Mutations in an antibody Fv modelled against a Paenibacillus ankyrin repeat protein

The target is an ankyrin repeat domain-containing protein from Paenibacillus, possibly represented here by a single domain. Its site spans helices and adjoining loops and mixes hydrophobic side chains with charged ones. All structures and changes in binding described here come from computation, not experiment.

Target sequence: MCWGWTALHQAVDLSIDGTLQTGGSPGEEPVDILEYLLDRGADVHITDSKGSSPIDVAMSYKSEKIVQFLQEYRPVQPD

Starting Fv: VH: EVQLVESGGGLVQPGGSLRLSCATSGFYSDGPNVSWVRQPPGKALEWLGFIIILGNTETTEYSASVKGRFSISRDNSQSILYLQMNTLRAEDSATYYCARIRLSGGPLNYWGQGTSVTVSS VL: DIVMTQSPSSLAVSAGEKVTMSCKSSQSLFYSNDNKNLLAWYQQKPGQSPKLLIYWASTRYSGVPDRFTGSGSGTDFTLTINGVQAEDLAVYYCKQSYDLFTFGGGTKLELK

Structure prediction before any mutation:
Amino acid sequence: MCWGWTALHQAVDLSIDGTLQTGGSPGEEPVDILEYLLDRGADVHITDSKGSSPIDVAMSYKSEKIVQFLQEYRPVQPD
Amino acid sequence: EVQLVESGGGLVQPGGSLRLSCATSGFYSDGPNVSWVRQPPGKALEWLGFIIILGNTETTEYSASVKGRFSISRDNSQSILYLQMNTLRAEDSATYYCARIRLSGGPLNYWGQGTSVTVSS
Amino acid sequence: DIVMTQSPSSLAVSAGEKVTMSCKSSQSLFYSNDNKNLLAWYQQKPGQSPKLLIYWASTRYSGVPDRFTGSGSGTDFTLTINGVQAEDLAVYYCKQSYDLFTFGGGTKLELK
């Protein structure tokens, strides 16, 4: 799919898909890769060529955990 | 448990219409993003089209072979997807599958067992 | 439209042998934005639905044995089965996802 997805878009999709593959439930989605990317400057608001952000991907899957995580994330400032 | 189940196949006359259903369960949302794929007996897989809903945007796309005759839709309140097939021809005889699209990379990672359509006079 | 060409159309090998099969696209499947080739491989055993084996040209899907290896880039892709087993009797399809979807014609694997 050539939609201009960032690493963060893809990581959201893969976290949800990985949870489905293992028979996991909503609320069990891992956020460690998302946090890693965000700590390295990934942008939660950047949109693909269709106007969808990483948050929109999580909303489309109704992953309340990932939506809340992305909405509440605050960048860490270097000392 | 993730599941897709096709139904609604059968025998239909040329020029007729048929609506196939894809019932989905075990996904988080009202239903997954889905591709329809067919396979004539003893022949290769052929992609027909997909429906993708992301954010507030719904995208449907079709192969040239069925564009204008087939349409894909979703029941908003249930996890059911439809393939409406109109103006059927003998070459539309096949097993029809629905398959979940993983948007990262576009692979079809979950498949139904298929439903058979025979177009014959 | 992107055309996918698979070869050979069929082959027969003995258990334990190494098998390679080819998938070629009419244009590059490398998407520079993702740094990935948008190519997947599927296995369809007799009387069964297809199953995903490989995506992004070389990434094995969960639960796929490591004897299955995908390789290639751009327009030329290969599926390799290293040490074919009896349960590998199937037709193998490649599919591009760069511009809509297109399947190849398949390669039928038979065991001697």
């Amino acid at each position: 799919m050539c939609w201009g997805w960032t690493a963060l878009h893809q990581a959201v999709d893969l976290s949800i898909d990985g949870t489905l593959q293992t028979g996991g439930s909503p609320g069990e989605e891992p956020v460690d890769i998302l946090e890693y990317l965000l700590d390295r400057g990934a942008d939660v608001h950047i949109t693909d060529s269709k106007g969808s952000s990483p948050i929109d991907v999580a909303m489309s899957y109704k992953s309340e955990k990932i939506v809340q995580f992305l909405q509440e994330y605050r960048p860490v400032q270097p000392d | 448990e993730v599941q897709l189940v096709e139904s609604g196949g059968g025998l239909v006359q040329p020029g007729g219409s048929l609506r196939l259903s894809c019932a989905t369960s075990g996904f988080y949302s009202d239903g997954p993003n889905v591709s329809w794929v067919r396979q004539p007996p003893g022949k290769a897989l052929e992609w027909l089209g997909f429906i993708i809903i992301l954010g507030n945007t719904e995208t449907t796309e079709y192969s040239a072979s069925v564009k204008g005759r087939f349409s894909i839709s979703r029941d908003n309140s249930q996890s059911i997807l439809y393939l409406q097939m109109n103006t059927l021809r003998a070459e539309d005889s096949a097993t029809y599958y629905c398959a979940r699209i993983r948007l990262s990379g576009g692979p079809l990672n979950y498949w139904g067992q298929g439903t058979s359509v025979t177009v014959s006079s | 439209d992107i055309v996918m060409t698979q070869s050979p159309s069929s082959l027969a090998v003995s258990a334990g042998e190494k098998v390679t099969m080819s998938c070629k696209s009419s244009q590059s499947l490398f998407y520079s934005n993702d740094n990935k080739n948008l190519l997947a491989w599927y296995q369809q055993k007799p009387g069964q639905s297809p199953k995903l084996l490989i995506y992004w040209a070389s990434t094995r899907y969960s639960g796929v044995p490591d004897r299955f290896t995908g390789s290639g880039s751009g327009t030329d892709f290969t599926l390799t089965i290293n040490g074919v087993q009896a349960e590998d009797l199937a037709v193998y399809y490649c599919k591009q996802s760069y511009d809509l979807f297109t399947f190849g014609g398949g390669t039928k694997l038979e065991l001697k």

Numbering is sequential along each chain. Antibody residues are marked heavy or light, and unmarked residues belong to the target. Initially, heavy Y28 lies among I16, L20, P26, E29, Y61 and S63, CDR-H3 engages D13, L14 and D17, and the light chain covers the target's N-terminal end. Each candidate is built on and compared with the incumbent, the best design so far.

Heavy S29T + heavy G55Y + heavy I101K + light Y98V is predicted to be strongly deleterious. In the incumbent, heavy S29 rests against Y61 and K62, the heavy G55 backbone hydrogen-bonds to S60, heavy I101 grazes M1, and light Y98 covers C2. The candidate cannot be placed reliably on the target, and the loss cannot be assigned to any one mutation.

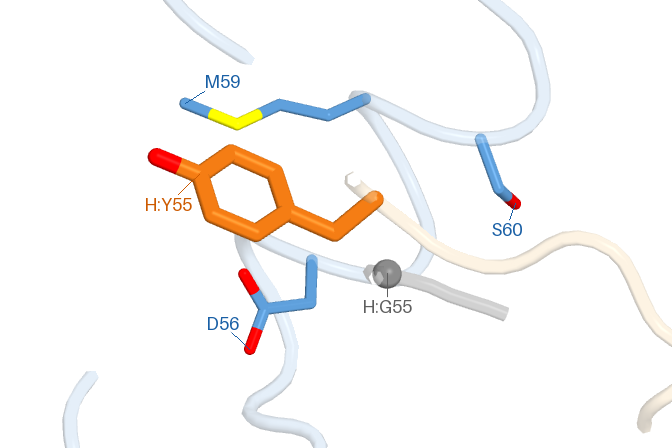
Heavy G55Y beside D56, M59 and S60, with the old side chain gray, the new one orange and target residues blue. The close-ups each come from a single predicted structure, whose polar contacts are dashed; the text counts only contacts that most of the models share.

Heavy G106F is expected to hurt binding. This CDR-H3 glycine only brushes M1, and with phenylalanine no dependable binding mode emerges. The loop may lack room for a ring or need the backbone freedom of glycine.

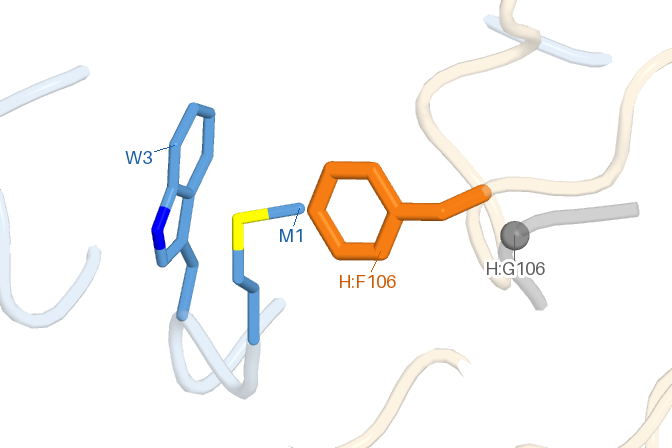
Heavy G106F with target M1 and W3.

With heavy Y28W + heavy I52L + heavy G55N + heavy L103I, the modelled interaction gets much weaker. The mutations affect the broad contact of heavy Y28, the backbone bond to S60, and the packing of heavy I52 on W3 and heavy L103 on W3 and W5. The new arrangement is uncertain. Three substitutions preserve chemical class, so shape may matter, although none is tested alone.

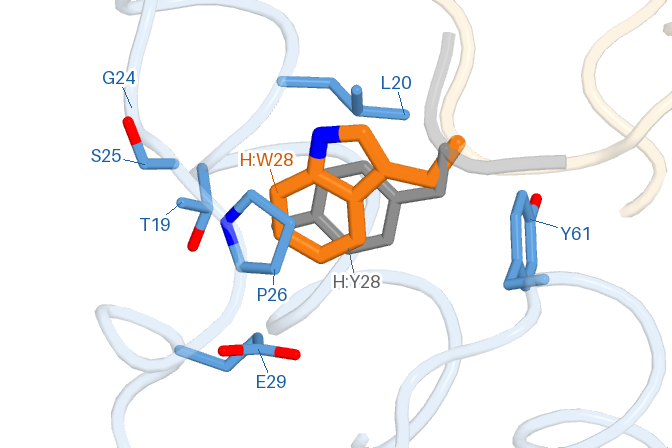
Heavy Y28W among target residues including L20, P26, E29 and Y61.

Light D34Y is predicted to be neutral. The CDR-L1 aspartate hydrogen-bonds to Q10, whereas tyrosine lies against W5 and Q10. Elsewhere, heavy F27 gains contact with L20 and heavy N109 loses its hydrogen bond to D17. These gains and losses plausibly cancel, and the starting design remains the incumbent.

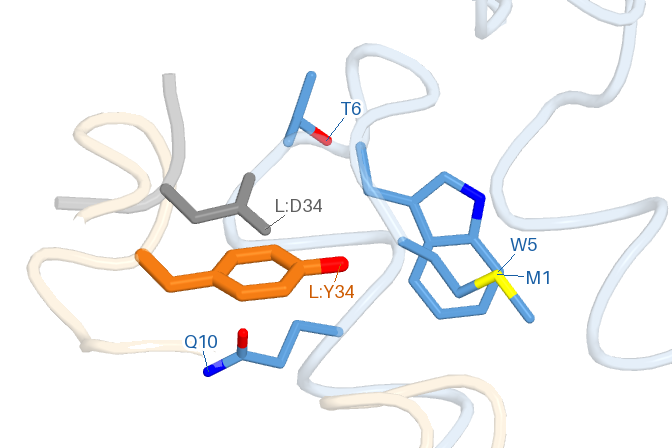
Light D34Y near target M1, W5, T6 and Q10.

The candidate heavy F50E + heavy R100M + heavy L103T + heavy S104A is predicted to bind more weakly. It puts polar groups where heavy F50 meets M1 and heavy L103 meets W3 and W5. It also removes a charge paired with D17 and a hydroxyl bonded to D13. Any of these could be costly, but there is no trustworthy model of the complex to distinguish them.

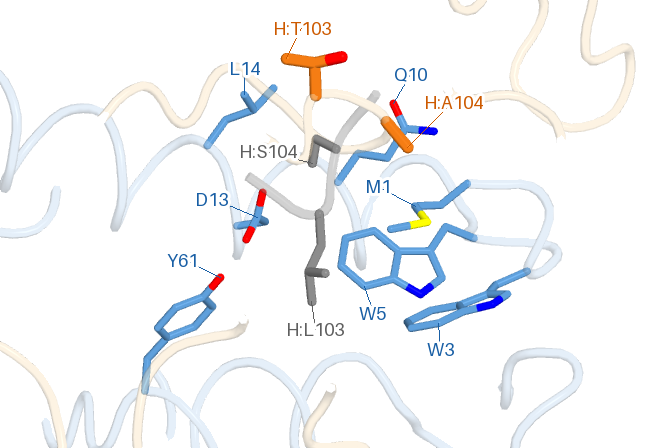
Heavy S104A and heavy L103T, overlaid on the incumbent's pose, with target residues including W3, W5, D13 and L14.

Heavy G31F is predicted to be beneficial and is carried forward. Neither glycine nor phenylalanine at this CDR-H1 position makes a persistent target contact, although light Y31 gains a hydrogen bond to the W3 backbone. Local contacts do not explain the gain, which may reflect an indirect effect on loop conformation.

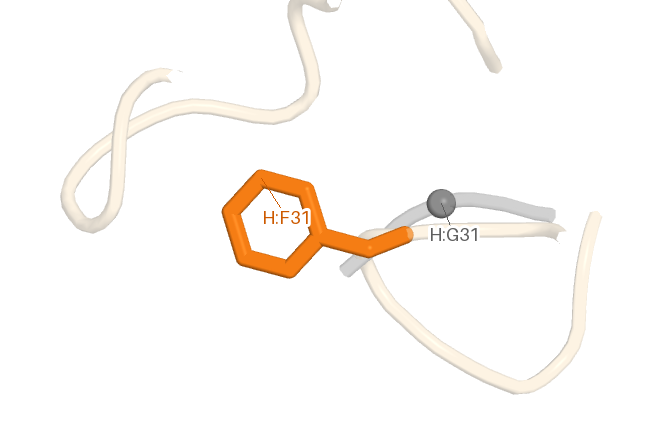
Heavy G31F, with no target residue close enough to draw.

Heavy L54F + light Y61F is expected to hurt considerably. In the incumbent, heavy L54 fits against W3, S52 and V57, and light Y61 leans on Q21. The candidate's position on the target is unresolved. A ring could crowd the leucine's site, but loss of the tyrosine hydroxyl cannot be excluded as the cause.

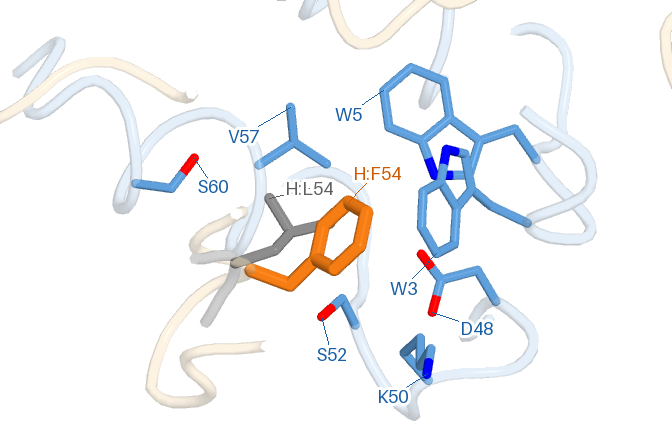
Heavy L54F with target residues including W3, W5, S52 and V57.

Much weaker binding is predicted for heavy I53R. The CDR-H2 isoleucine has only marginal contact with S60, and the arginine variant yields no reliable complex. So small a contact hardly accounts for the loss. A long, charged side chain may instead disturb the loop that presents heavy I52 and heavy L54.

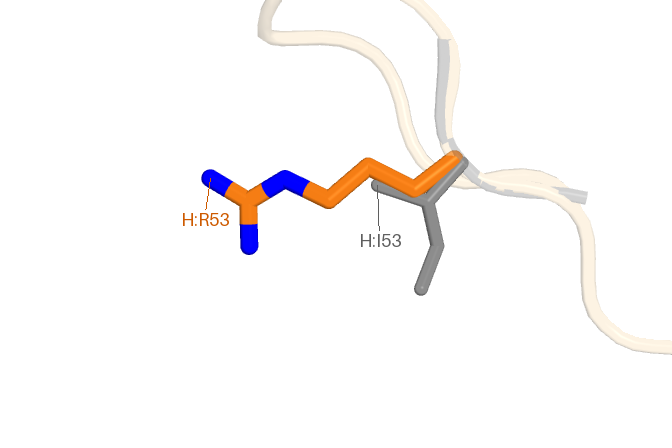
Heavy I53R, with no target residue within drawing range.

Heavy Y28F + heavy G55R is predicted to be deleterious. Phenylalanine keeps the tyrosine's neighbours and adds S25. Arginine retains the backbone bond to S60, lies along G51, S52 and D56, bonds to the G51 backbone and forms a salt bridge with D56. However, the heavy D30 salt bridge to K62 disappears, as do hydrogen bonds from light Y31 to W3 and light N33 to W5. These losses may outweigh the gains.

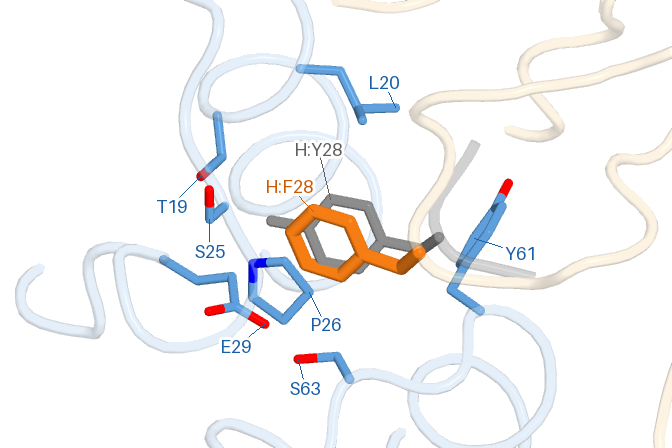
Heavy Y28F with target residues including T19, L20, S25 and P26.

The modelled interaction weakens with light Y31S + light N35F. Light Y31 covers C2 and hydrogen-bonds to the backbones of W3 and G4, while serine scarcely reaches C2. Light position 35 has no lasting contact in either form. Among other rearrangements, heavy S104 loses its side-chain bond to D13 and its contact with L14. Shortening the tyrosine is the likelier cause, though it is not isolated.

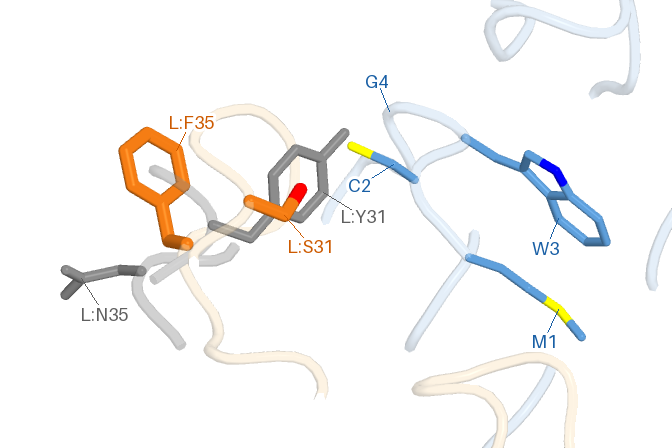
Light Y31S and light N35F with target M1, C2, W3 and G4.

Heavy F31D + heavy N56P + light K36N + light F101H is predicted to bind more weakly. Histidine gives up the contact of light F101 with M1, and heavy position 31 still has no steady partner. The new proline and asparagine merely skim D56 and Q10, respectively. The Fv also shifts, drawing heavy Y28 off E29 and S63 and costing heavy R102 its packing against D17. Individual contributions cannot be separated.

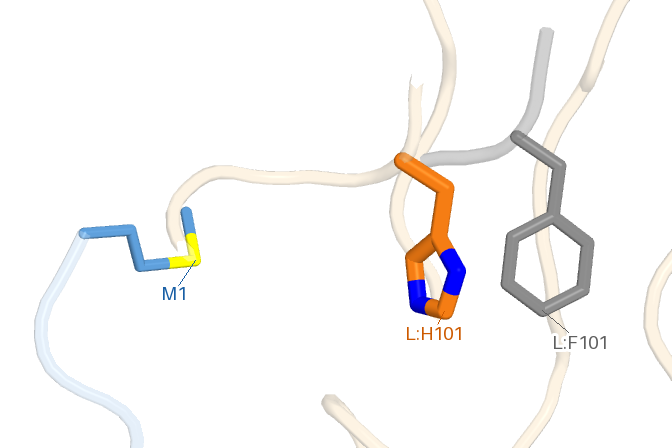
Light F101H beside target M1.

For heavy Y28L + heavy G55D, the predicted effect is strongly deleterious. The incumbent's tyrosine spans I16, T19, L20, P26, E29 and S63, and its glycine bonds to S60, but the candidate has no credible docked structure. Leucine may fill the aromatic site poorly, and aspartate may be repelled by nearby D56.

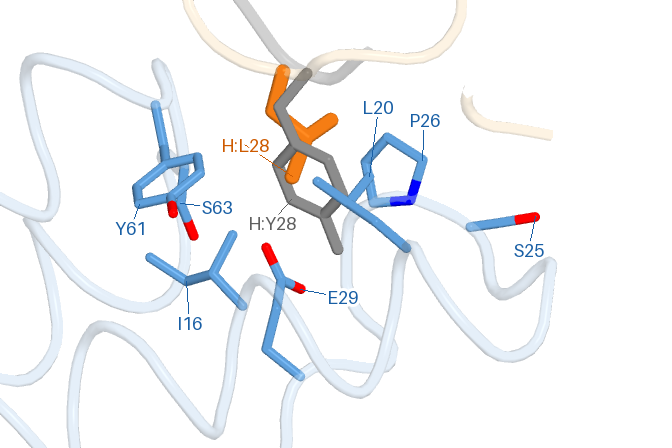
Heavy Y28L among target residues including I16, L20, P26 and E29.

Heavy G55I is expected to help, and this candidate becomes the incumbent. Isoleucine preserves the backbone hydrogen bond to S60 and adds packing against D56 and M59, which glycine has no side chain to supply. Adjacent heavy L54 leaves W3, S52 and V57 for S60. The added nonpolar contact plausibly more than pays for that rearrangement.

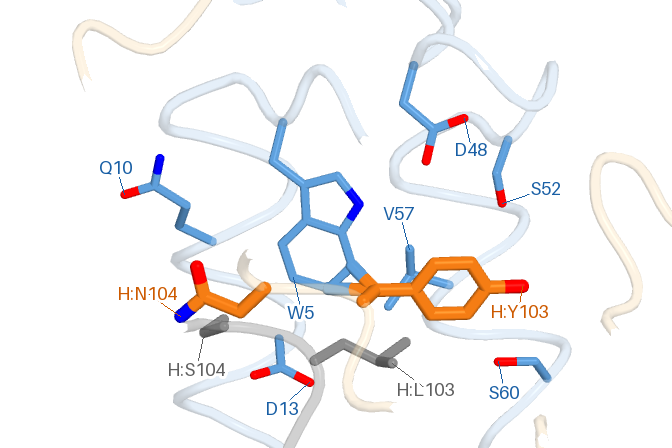
Heavy L103Y and heavy S104N with target residues including W5, Q10 and D13.



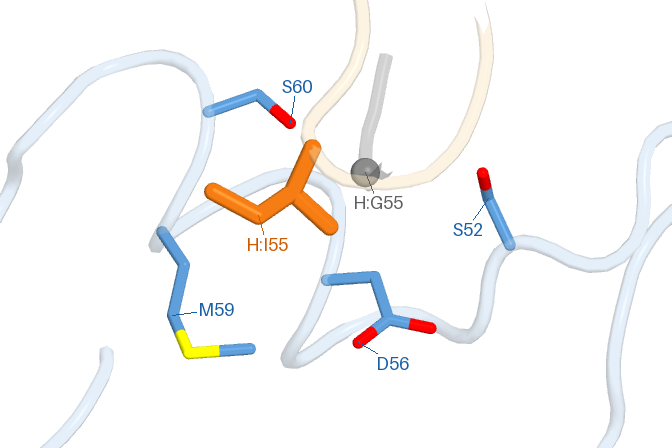
Heavy G55I with target S52, D56, M59 and S60.

One candidate precedes heavy G55I in the series and is therefore compared with the incumbent carrying only heavy G31F. This candidate, heavy L54P + heavy R100N + heavy L103Y + heavy S104N, is predicted to bind far more weakly and is not retained. It replaces two leucines that touch W3, an arginine paired with D17 and a serine bonded to D13. Its binding geometry is undetermined, and disturbing several anchors together is a plausible explanation.

Adding heavy N56P + heavy T57K to the incumbent with heavy I55 makes the modelled interaction stronger, and both mutations are kept. Asparagine only grazes D56, whereas proline settles against G51. Heavy position 57 stays at the fringe of K50. Heavy I55 gains a backbone bond to S52, light S97 gains one to M1, and heavy S29 meets K62, while the heavy D30 salt bridge and the heavy L54 contact with S60 are lost. Proline may stabilize CDR-H2 in this setting, but it also appears in an earlier unfavorable combination.

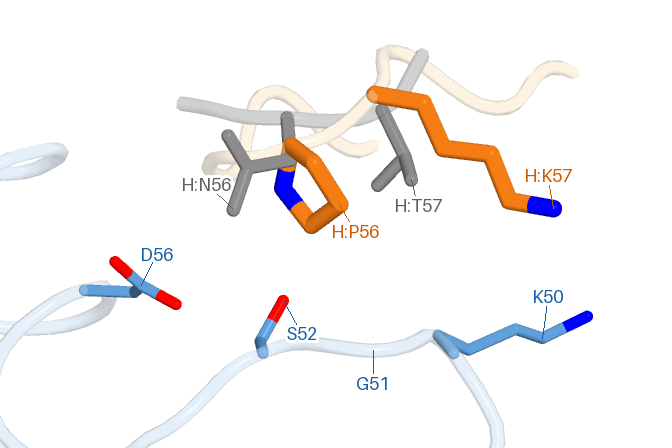
Heavy N56P and heavy T57K near target K50, G51, S52 and D56.

Heavy Y28F + heavy R102L + heavy S104T + light Y61T is predicted to bind more tightly and replaces the incumbent. Phenylalanine forfeits a hydrogen bond to E29 but extends its packing to T19, S25 and K62. Leucine trades a salt bridge with D17 for contact with L14 while still touching D17. Threonine keeps both hydrogen bonds to D13 and also reaches Q10. Light T61 lets go of Q21, and light W56 loses L14, while heavy L54 gains Y61 and heavy L103 gains M1. Broader packing may explain the result, with no single mutation earning the credit.

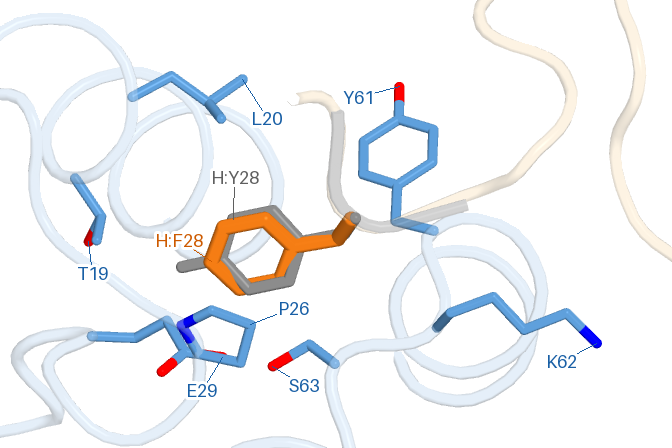
Heavy Y28F with target residues including T19, L20, E29 and K62.

Heavy I53F + heavy Y110V leaves predicted binding essentially unchanged and is not adopted. Phenylalanine, like isoleucine, only brushes S60. Valine cannot make the tyrosine's hydrogen bond to the Q21 backbone, and the contacts of heavy F27 with L20 and heavy L103 with M1 lapse. These interactions may be minor, or their loss may be offset.

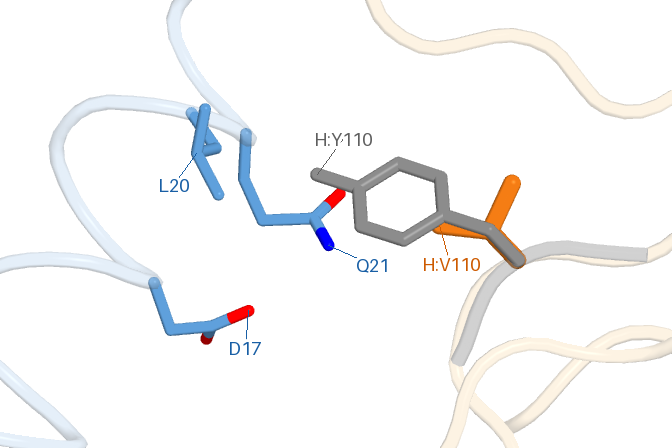
Heavy Y110V beside target D17, L20 and Q21.

The best design overall carries heavy Y28F + heavy G31F + heavy G55I + heavy N56P + heavy T57K + heavy R102L + heavy S104T + light Y61T. It is predicted to bind far more tightly than the starting Fv, and its interface is modelled with confidence.

Final Fv: VH: EVQLVESGGGLVQPGGSLRLSCATSGFFSDFPNVSWVRQPPGKALEWLGFIIILIPKETTEYSASVKGRFSISRDNSQSILYLQMNTLRAEDSATYYCARILLTGGPLNYWGQGTSVTVSS VL: DIVMTQSPSSLAVSAGEKVTMSCKSSQSLFYSNDNKNLLAWYQQKPGQSPKLLIYWASTRTSGVPDRFTGSGSGTDFTLTINGVQAEDLAVYYCKQSYDLFTFGGGTKLELK

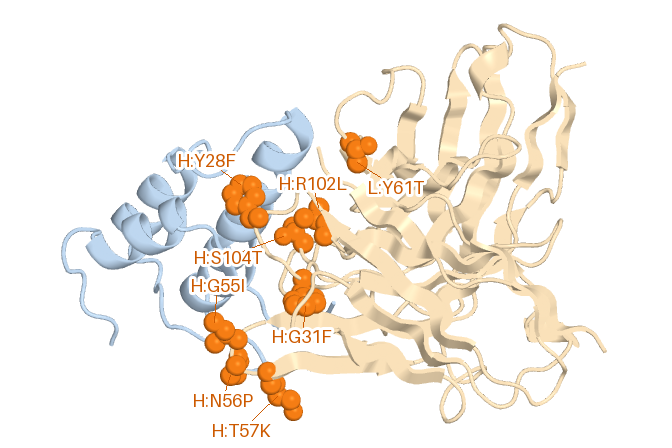
The whole final complex, with the target pale blue, the binder pale orange and side chains that differ from the start as orange spheres.

The predictions favor a six-membered aromatic ring at heavy position 28, lying against I16, L20 and P26. In CDR-H3 they favor a few polar anchors surrounded by hydrophobic packing: arginine at heavy 100 for D17, a small hydroxyl-bearing residue at heavy 104 for D13, and leucines at heavy 102 and 103 for L14, M1 and W5. CDR-H2 does best with isoleucine at heavy 55, touching D56 and M59 while its backbone bonds to S60, followed by proline and lysine. The target's N-terminal end is served by the aromatic heavy F50, light Y31, light Y98 and light F101. Phenylalanine is also favored at heavy 31 despite having no steady contact.

The predictions most clearly disfavor arginine at heavy 53 and phenylalanine at heavy 106, each tested alone. Less certainly, because the evidence comes from combined mutations, they argue against tryptophan or leucine at heavy 28, an acidic residue near D56, removal of the polar anchors at heavy 100 and 104, and smaller or more polar replacements for the aromatics around M1 and C2.